# Mutating a minibinder against a Halomonas regulatory protein

The surface this binder covers lies toward the C-terminal end of the target, a regulatory protein from Halomonas (or possibly one domain of it). Leucines from a helix and the chain's tail form a greasy patch, bordered by histidines, arginines and a glutamate. Every structure and binding effect described here is a computed prediction, with no laboratory measurement behind it.

Target sequence: MTDIAQQTLSQAPEPAVSVPTRPVTLRDVIKDCGGASAVAAGMGVAAPSVYGWMSQGHLPLSELHGKTNYSDQLAAMQQSMRLSAVEIRRLGLRL

Starting minibinder, 67 residues: SEEFLRKYLGSDKFERVSAKMKEIFDRNKKIGPGISLEAIADFAHRNYGIPRDYYIHFVEVLPLENQ

Computed backbone of the complex, before any changes:
């Protein structure tokens, strides 16, 4: 690895597919579900709502109120990722 | 309800979240007893990255303040 002089690529994305170098985000999950438009269509919500979740990094308060089950639906829509609904619910909580 | 949030987050995560929320709440009330919930939520967001709306909801559900 002699290309360190540039970006130090020591944390480069070369092996990122198999061994992630950063924590999974809600944006990652939504992209794996087919993207914001596909998620919105699949859940029957407005696409801007899904983009908002991606930008904020966490699901809306309706989840915490028990009014919606978006976490369960996202878990079911994942193409290659295998997060549980509980793991998805925890995304965006730094505590 | 507290029971719902415990199931929603899982017991282990719920306990860690609850403890931190209480720590933040108590610290801010000690500094400024008349401090608003909104101001505490802003502090939590700025310093710990907690979503403002999540913090406010947790305080409303959890027994963090004197009833």
């Amino acid at each position: 690895m002699t290309d360190i002089a540039q970006q130090t690529l020591s944390q480069a994305p070369e092996p990122a597919v198999s061994v992630p170098t950063r924590p999974v985000t809600l944006r990652d999950v939504i992209k794996d579900c087919g993207g914001a438009s596909a998620v919105a269509a699949g859940m029957g919500v407005a696409a801007p709502s899904v983009y908002g979740w991606m930008s904020q990094g966490h699901l809306p308060l309706s989840e915490l109120h028990g009014k919606t089950n978006y976490s369960d639906q996202l878990a079911a829509m994942q193409q290659s990722m295998r997060l549980s609904a509980v793991e998805i619910r925890r995304l965006g909580l730094r505590l | 309800s507290e029971e719902f949030l415990r199931k929603y987050l899982g017991s282990d995560k719920f306990e860690r979240v609850s403890a931190k929320m209480k720590e933040i709440f108590d610290r801010n009330k000690k500094i400024g007893p008349g401090i608003s919930l909104e101001a505490i939520a802003d502090f939590a967001h700025r310093n710990y990255g907690i979503p403002r709306d999540y913090y406010i909801h947790f305080v409303e559900v959890l027994p963090l303040e004197n009833q």

Each step mutates the best design so far and is compared with it.

## Phe58→Tyr

Binder Phe58, in helix 4, rests against target Leu64. How does Phe58→Tyr rate as a change to binding?

Very harmful, the prediction says, and no reliable bound arrangement emerges. Tyrosine adds only a hydroxyl, which may be costly to bury beside a leucine without a hydrogen-bonding partner.

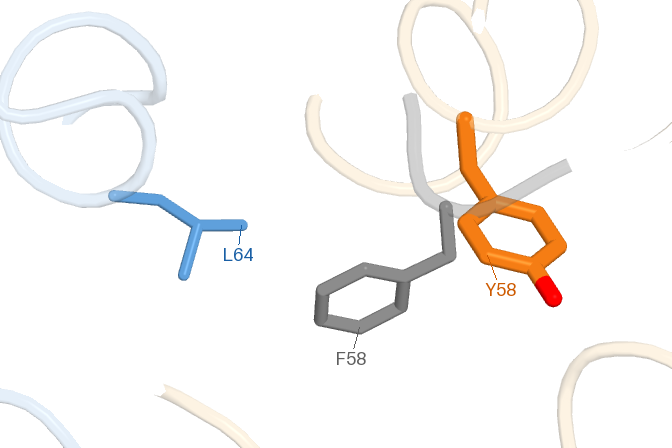
Phe58→Tyr beside target Leu64, with the old side chain in gray, the new one in orange and the target in blue. Throughout, dashed lines are the polar contacts of just the one model drawn; a bond that most other predictions lack is treated as absent in the text.

## His57→Glu

Next door, binder His57 also leans on target Leu64. Does His57→Glu reduce binding?

Yes, predicted binding falls sharply, and the binder's placement becomes uncertain. A carboxylate probably makes a poor cover for this hydrophobic spot.

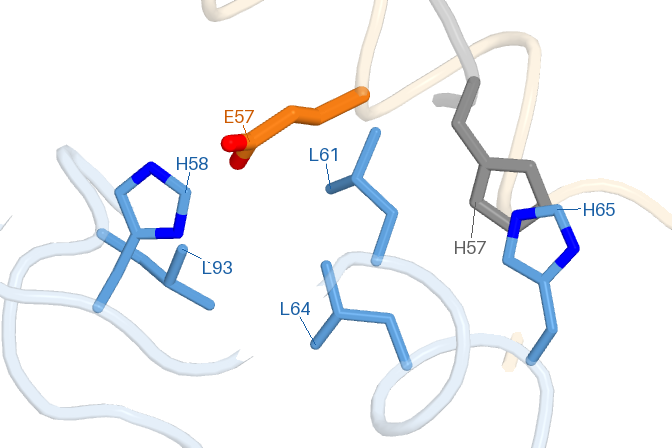
His57→Glu among target His58, Leu61, Leu64, His65 and Leu93.

## Phe4→Asn and Val17→Ile

Binder Phe4, in helix 1, covers target Leu64 and Gly66, while Val17, in binder helix 2, meets target Leu95. Do Phe4→Asn and Val17→Ile together enhance affinity, reduce it or leave it alone?

They greatly reduce predicted affinity, leaving no convincing complex. Trading an aromatic ring for a small polar amide is a plausible cause, but the two effects cannot be separated.

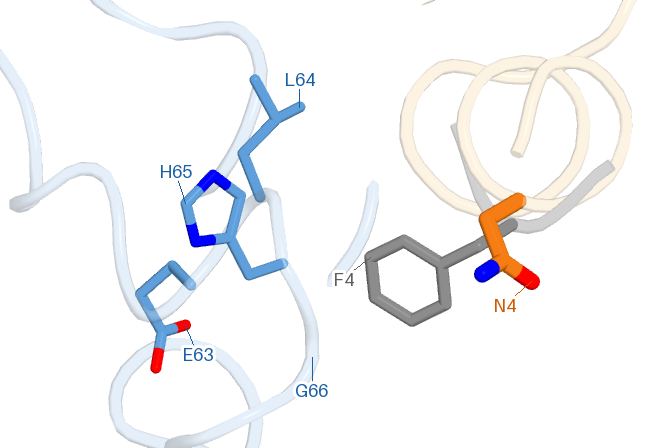
Phe4→Asn near target Glu63, Leu64, His65 and Gly66.

## Tyr48→Trp

Binder Tyr48, in helix 3, only grazes target Arg94. Would Tyr48→Trp strengthen, weaken or preserve binding?

It weakens it severely, by this computed estimate, and the binder has no clear docking position. Such a marginal contact hardly explains the loss, though the larger ring might disturb the binder's own packing.

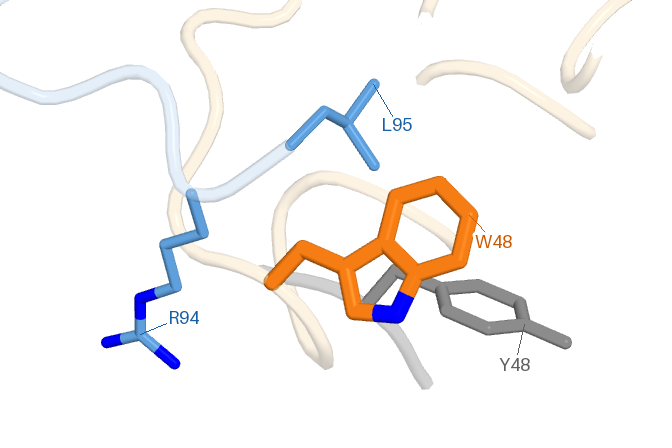
Tyr48→Trp, laid onto the earlier design's pose, near target Arg94 and Leu95.

## Ile50→Glu and Tyr54→Ile

Ile50, in a binder loop, touches target Leu95. Binder Tyr54, in helix 4, nestles among target His58, Leu61, Leu64 and Leu93 and hydrogen-bonds to the backbone of target Leu59. Do Ile50→Glu and Tyr54→Ile damage binding?

They do: modelled binding suffers badly, with no dependable fit. One mutation puts charge beside a leucine and the other removes a well-connected ring, so either could be responsible.

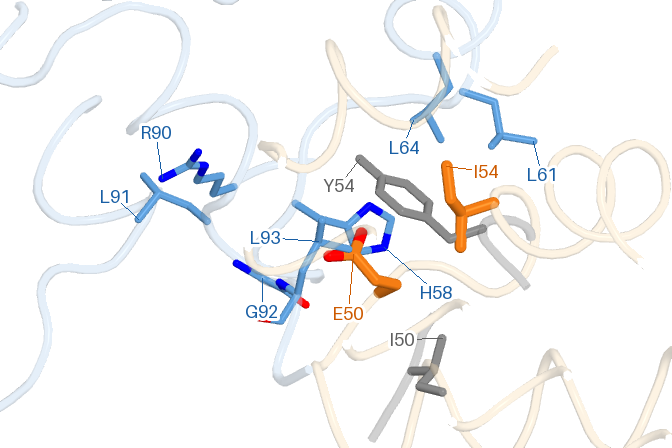
Ile50→Glu and Tyr54→Ile, overlaid on the earlier pose, with target residues including His58, Leu61, Leu64 and Leu93.

## His57→Tyr

The starting design is still the best so far, with its His57 against target Leu64. What happens when the binder carries His57→Tyr?

Predicted binding improves, and the mutation is carried forward. Tyr57 keeps target Leu64 and also reaches target Leu61 and His65, while binder Tyr48 settles against target Leu95. The larger ring probably helps by covering more of the target helix.

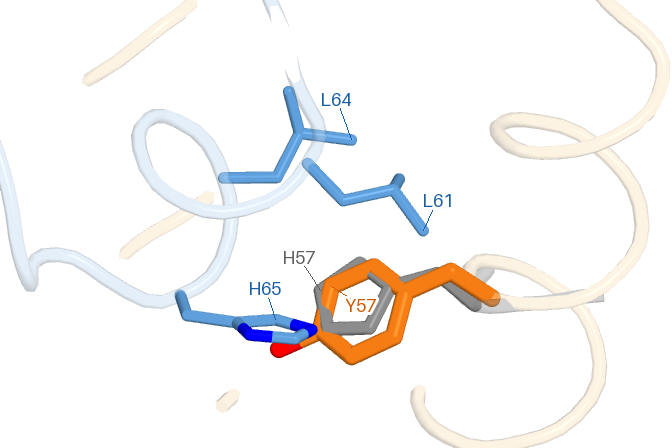
His57→Tyr with target Leu61, Leu64 and His65.

## Lys13→Phe

Binder Lys13, in helix 2, lies against target Arg90 and hydrogen-bonds to the backbone of target Leu95. How should we rate Lys13→Phe?

Beneficial, according to the prediction, so it joins Tyr57. Phe13 gives up the hydrogen bond but touches both Arg90 and Leu93 on the target. Binder Leu9 gains contact with target Arg89 and binder Val17 with target Leu93, while binder Tyr48 eases off target Leu95. Burying a ring may be worth more than the lost bond, and removing a positive charge beside an arginine could also help.

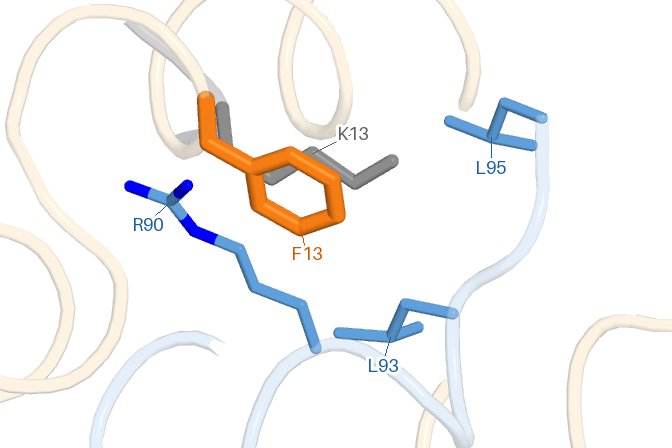
Lys13→Phe with target Arg90, Leu93 and Leu95.

## Tyr54→Ile

Binder Tyr54 still contacts target His58, Leu61, Leu64 and Leu93, plus the backbone of Leu59. Does Tyr54→Ile alone reduce binding?

Yes, by a large predicted margin. Isoleucine retains target His58, Leu64 and Leu93 but loses Leu61 and the hydrogen bond, and binder Val17 parts from target Leu93. Being hydrophobic seems insufficient here: tyrosine's reach and hydroxyl probably matter.

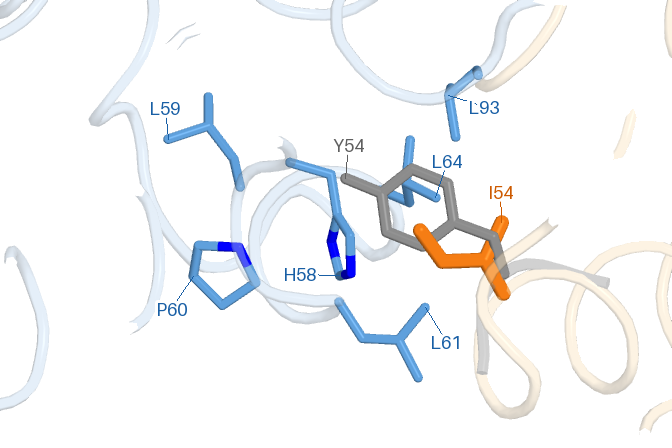
Tyr54→Ile amid target His58, Leu59, Pro60, Leu61, Leu64 and Leu93.

## Tyr8→Gly

Binder Tyr8, in helix 1, lies against target Glu63, Leu64 and Arg89. It hydrogen-bonds to that glutamate and, through its backbone, to the arginine. Is Tyr8→Gly affinity-enhancing, affinity-reducing or neutral?

About neutral in the prediction, and Tyr8 stays. Glycine loses the side-chain contacts but keeps the backbone bond, and binder Leu9 gains packing against target Arg90. A side chain can look busy yet apparently contribute little overall.

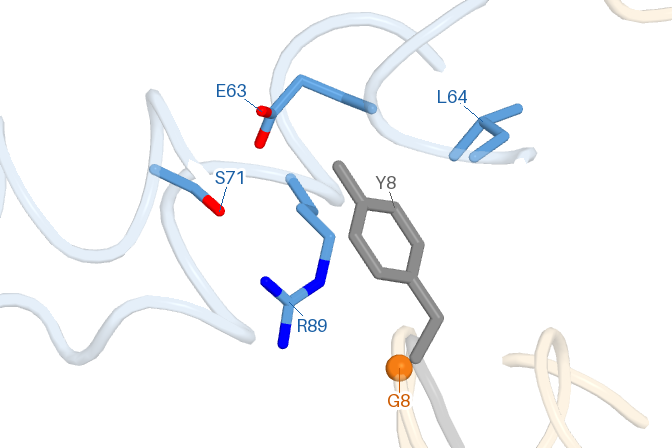
Tyr8→Gly near target Glu63, Leu64, Ser71 and Arg89.

## Lys20→Gln

Binder Lys20, in helix 2, touches the target's last residue, Leu95. Does Lys20→Gln strengthen, weaken or preserve binding?

It roughly preserves it, by this computed estimate, and is not adopted. Glutamine touches the same leucine, suggesting that the charge is dispensable. Binder Val17 loses its contact with target Leu93 at no evident cost.

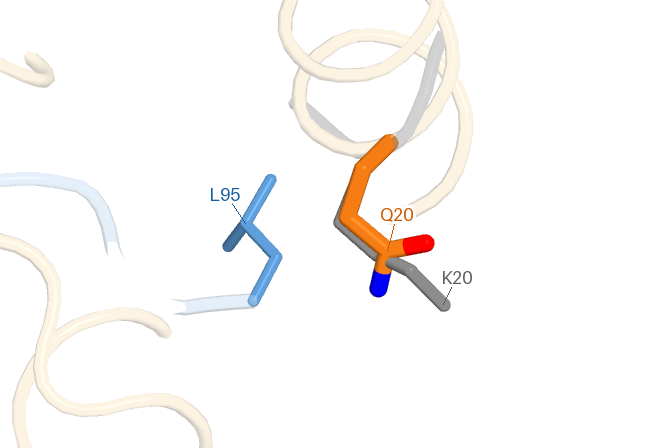
Lys20→Gln beside target Leu95.

## Phe13→Trp

The binder's recently acquired Phe13 sits against target Arg90 and Leu93. Does Phe13→Trp damage binding?

It does, and the predicted loss is large. Tryptophan touches the same residues. Binder Val17 slips off target Leu93, but that also happens with the neutral Lys20→Gln, so the contacts leave the drop unexplained. The bigger ring may simply fit poorly.

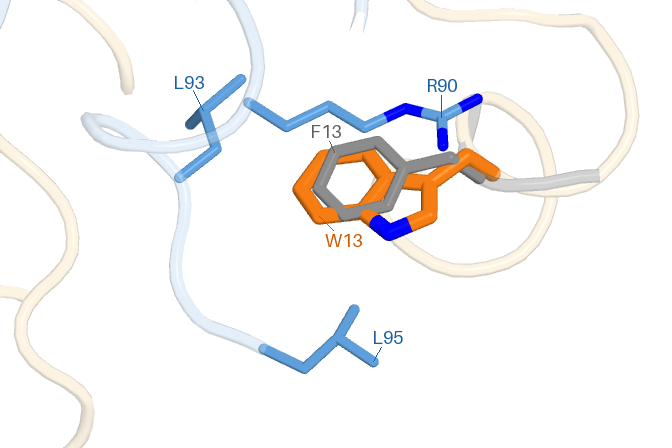
Phe13→Trp with target Arg90, Leu93 and Leu95.

## Asp53→Glu

Binder Asp53, in helix 4, meets target Leu61. What happens to binding with Asp53→Glu?

It is expected to improve, and Glu53 joins Phe13 and Tyr57 in the best design so far. Both the charge and the contact partner are unchanged. Perhaps the extra methylene lies more comfortably on the leucine while letting the carboxylate reach water.

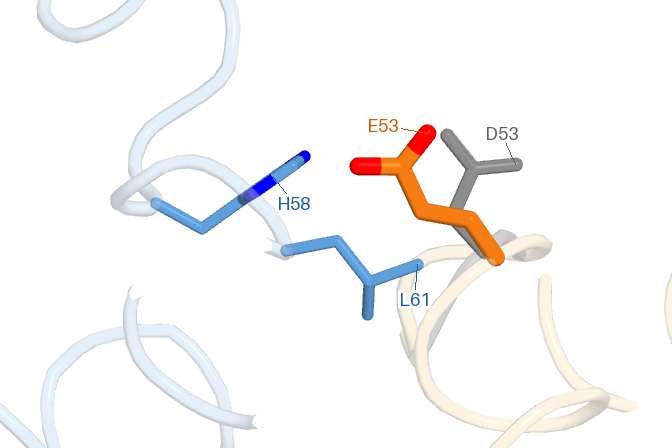
Asp53→Glu near target His58 and Leu61.

## Leu9→Ala and Tyr48→His

Binder Leu9, in helix 1, contacts target Arg89 and Leu93 and makes a backbone hydrogen bond to target Arg90. Binder Tyr48 just brushes target Arg94 and Leu95. How do Leu9→Ala and Tyr48→His rate together?

Very harmful, by prediction, with no trustworthy binding geometry. Alanine probably leaves a hydrophobic gap, but the earlier Tyr48→Trp result warns against blaming it alone.

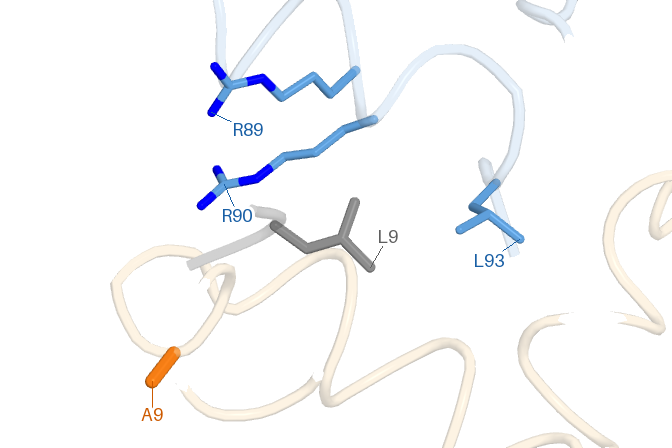
Leu9→Ala, superimposed on the earlier pose, with target Arg89, Arg90 and Leu93.

## Leu5→Trp

Binder Leu5, in helix 1, presses against target Leu64. Does Leu5→Trp reduce binding?

Yes, computed binding drops steeply. Tryptophan still touches the same leucine, so the contacts offer no explanation. Crowding is plausible, since several binder side chains converge there.

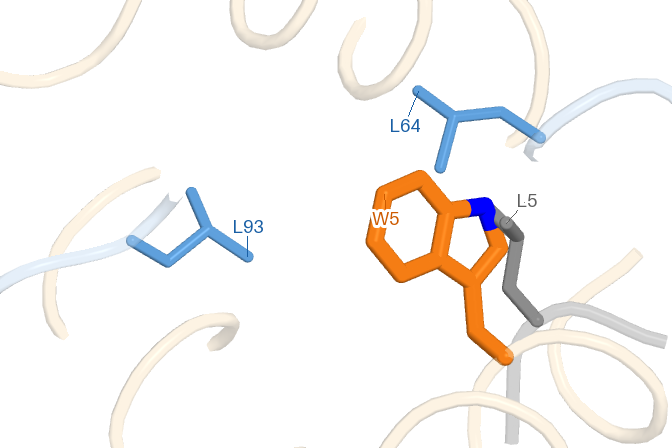
Leu5→Trp beside target Leu64 and Leu93.

## Phe4→Val

Binder Phe4 spans target Leu64 and Gly66. Does Phe4→Val raise affinity, lower it or make no difference?

It lowers predicted affinity. Valine only skims target Leu64 and His65. Binder Tyr8 trades target Glu63 for Gly66, while binder Leu9 and Phe58 gain packing against target Arg90 and Leu93, respectively. These adjustments apparently cannot replace the ring's coverage.

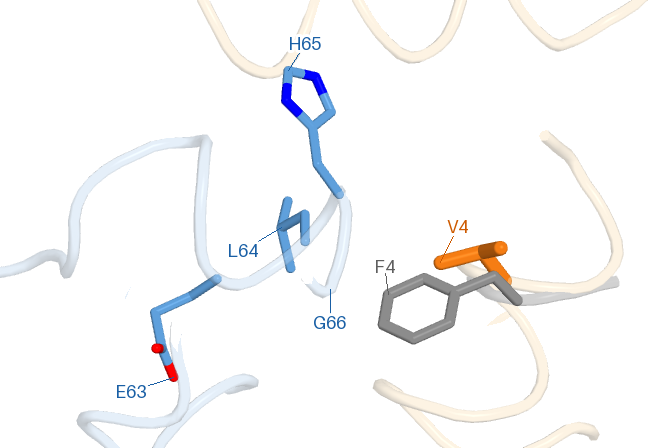
Phe4→Val near target Glu63, Leu64, His65 and Gly66.

## Phe4→Lys

Binder Phe4 therefore remains over target Leu64 and Gly66. Would Phe4→Lys strengthen, weaken or preserve binding?

It weakens it, as modelled. Lysine makes only glancing contact with target His65, and the other binder contacts shift as they do with valine. Neither a small hydrophobe nor a long, flexible chain seems to substitute for the flat ring.

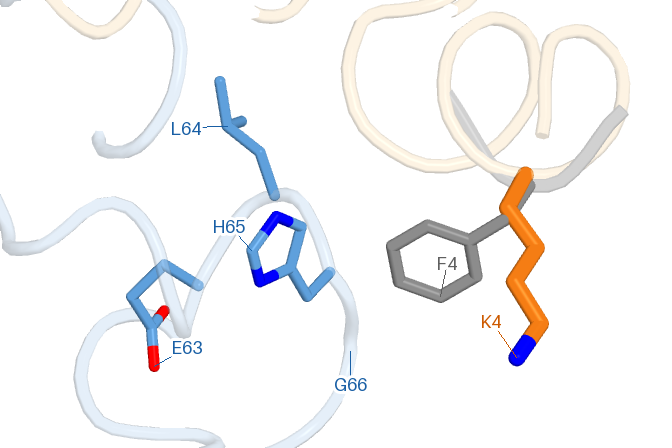
Phe4→Lys near target Glu63, Leu64, His65 and Gly66.

## Tyr57→Arg and Leu64→Trp

Binder Tyr57 covers target Leu61, Leu64 and His65. The binder's own Leu64 lies in a loop with no lasting target contact. Do Tyr57→Arg and Leu64→Trp in the binder damage binding?

They don't: predicted binding improves, and both are kept. Arg57 touches the same residues as tyrosine, binder Trp64 finds no consistent partner on the target, and binder Tyr54 loses contact with target Leu61. Arginine's long chain and flat tip may stand in for a ring, but the contacts don't explain the gain, and neither mutation can claim it alone.

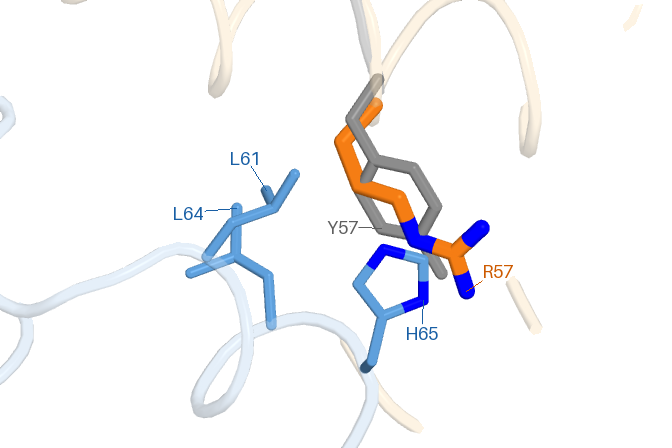
Tyr57→Arg with target Leu61, Leu64 and His65.

## What this target wants from a binder

The best design overall carries Lys13→Phe, Asp53→Glu, His57→Arg and Leu64→Trp. Its interface is modelled with confidence, and it is predicted to bind far better than the start.

Final sequence: SEEFLRKYLGSDFFERVSAKMKEIFDRNKKIGPGISLEAIADFAHRNYGIPREYYIRFVEVLPWENQ

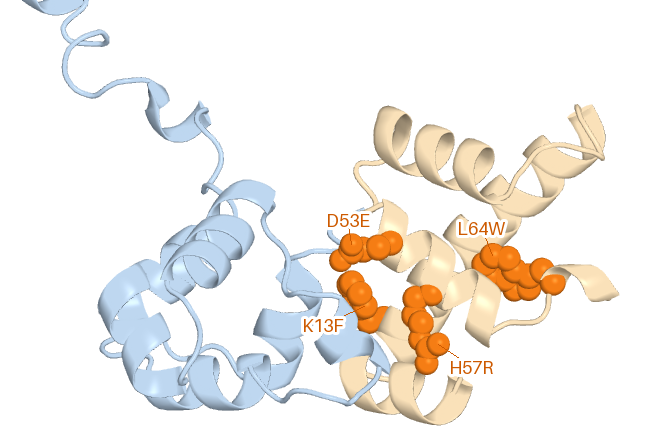
The whole final complex, with the target in pale blue, the binder in pale orange and the side chains that differ from the start as orange spheres.

The predictions favor well-fitted hydrophobic cover for target Leu61, Leu64 and Leu93. On the binder, that means phenylalanine at positions 4, 13 and 58, leucine at 5 and probably 9, and tyrosine at 54 with its hydrogen bond to the target backbone. They prefer glutamate to aspartate at 53, and a far-reaching side chain at 57: tyrosine, or arginine when accompanied by Trp64. Binder Tyr48 seems worth keeping despite its light contact, while positions 8 and 20 each tolerate the substitution tried.

The predictions argue against tryptophan at binder positions 5, 13 and 48, glutamate at 57, an added hydroxyl at 58, and removing the rings at 4 and 54. On this greasy surface, a side chain's shape appears to matter as much as its hydrophobicity.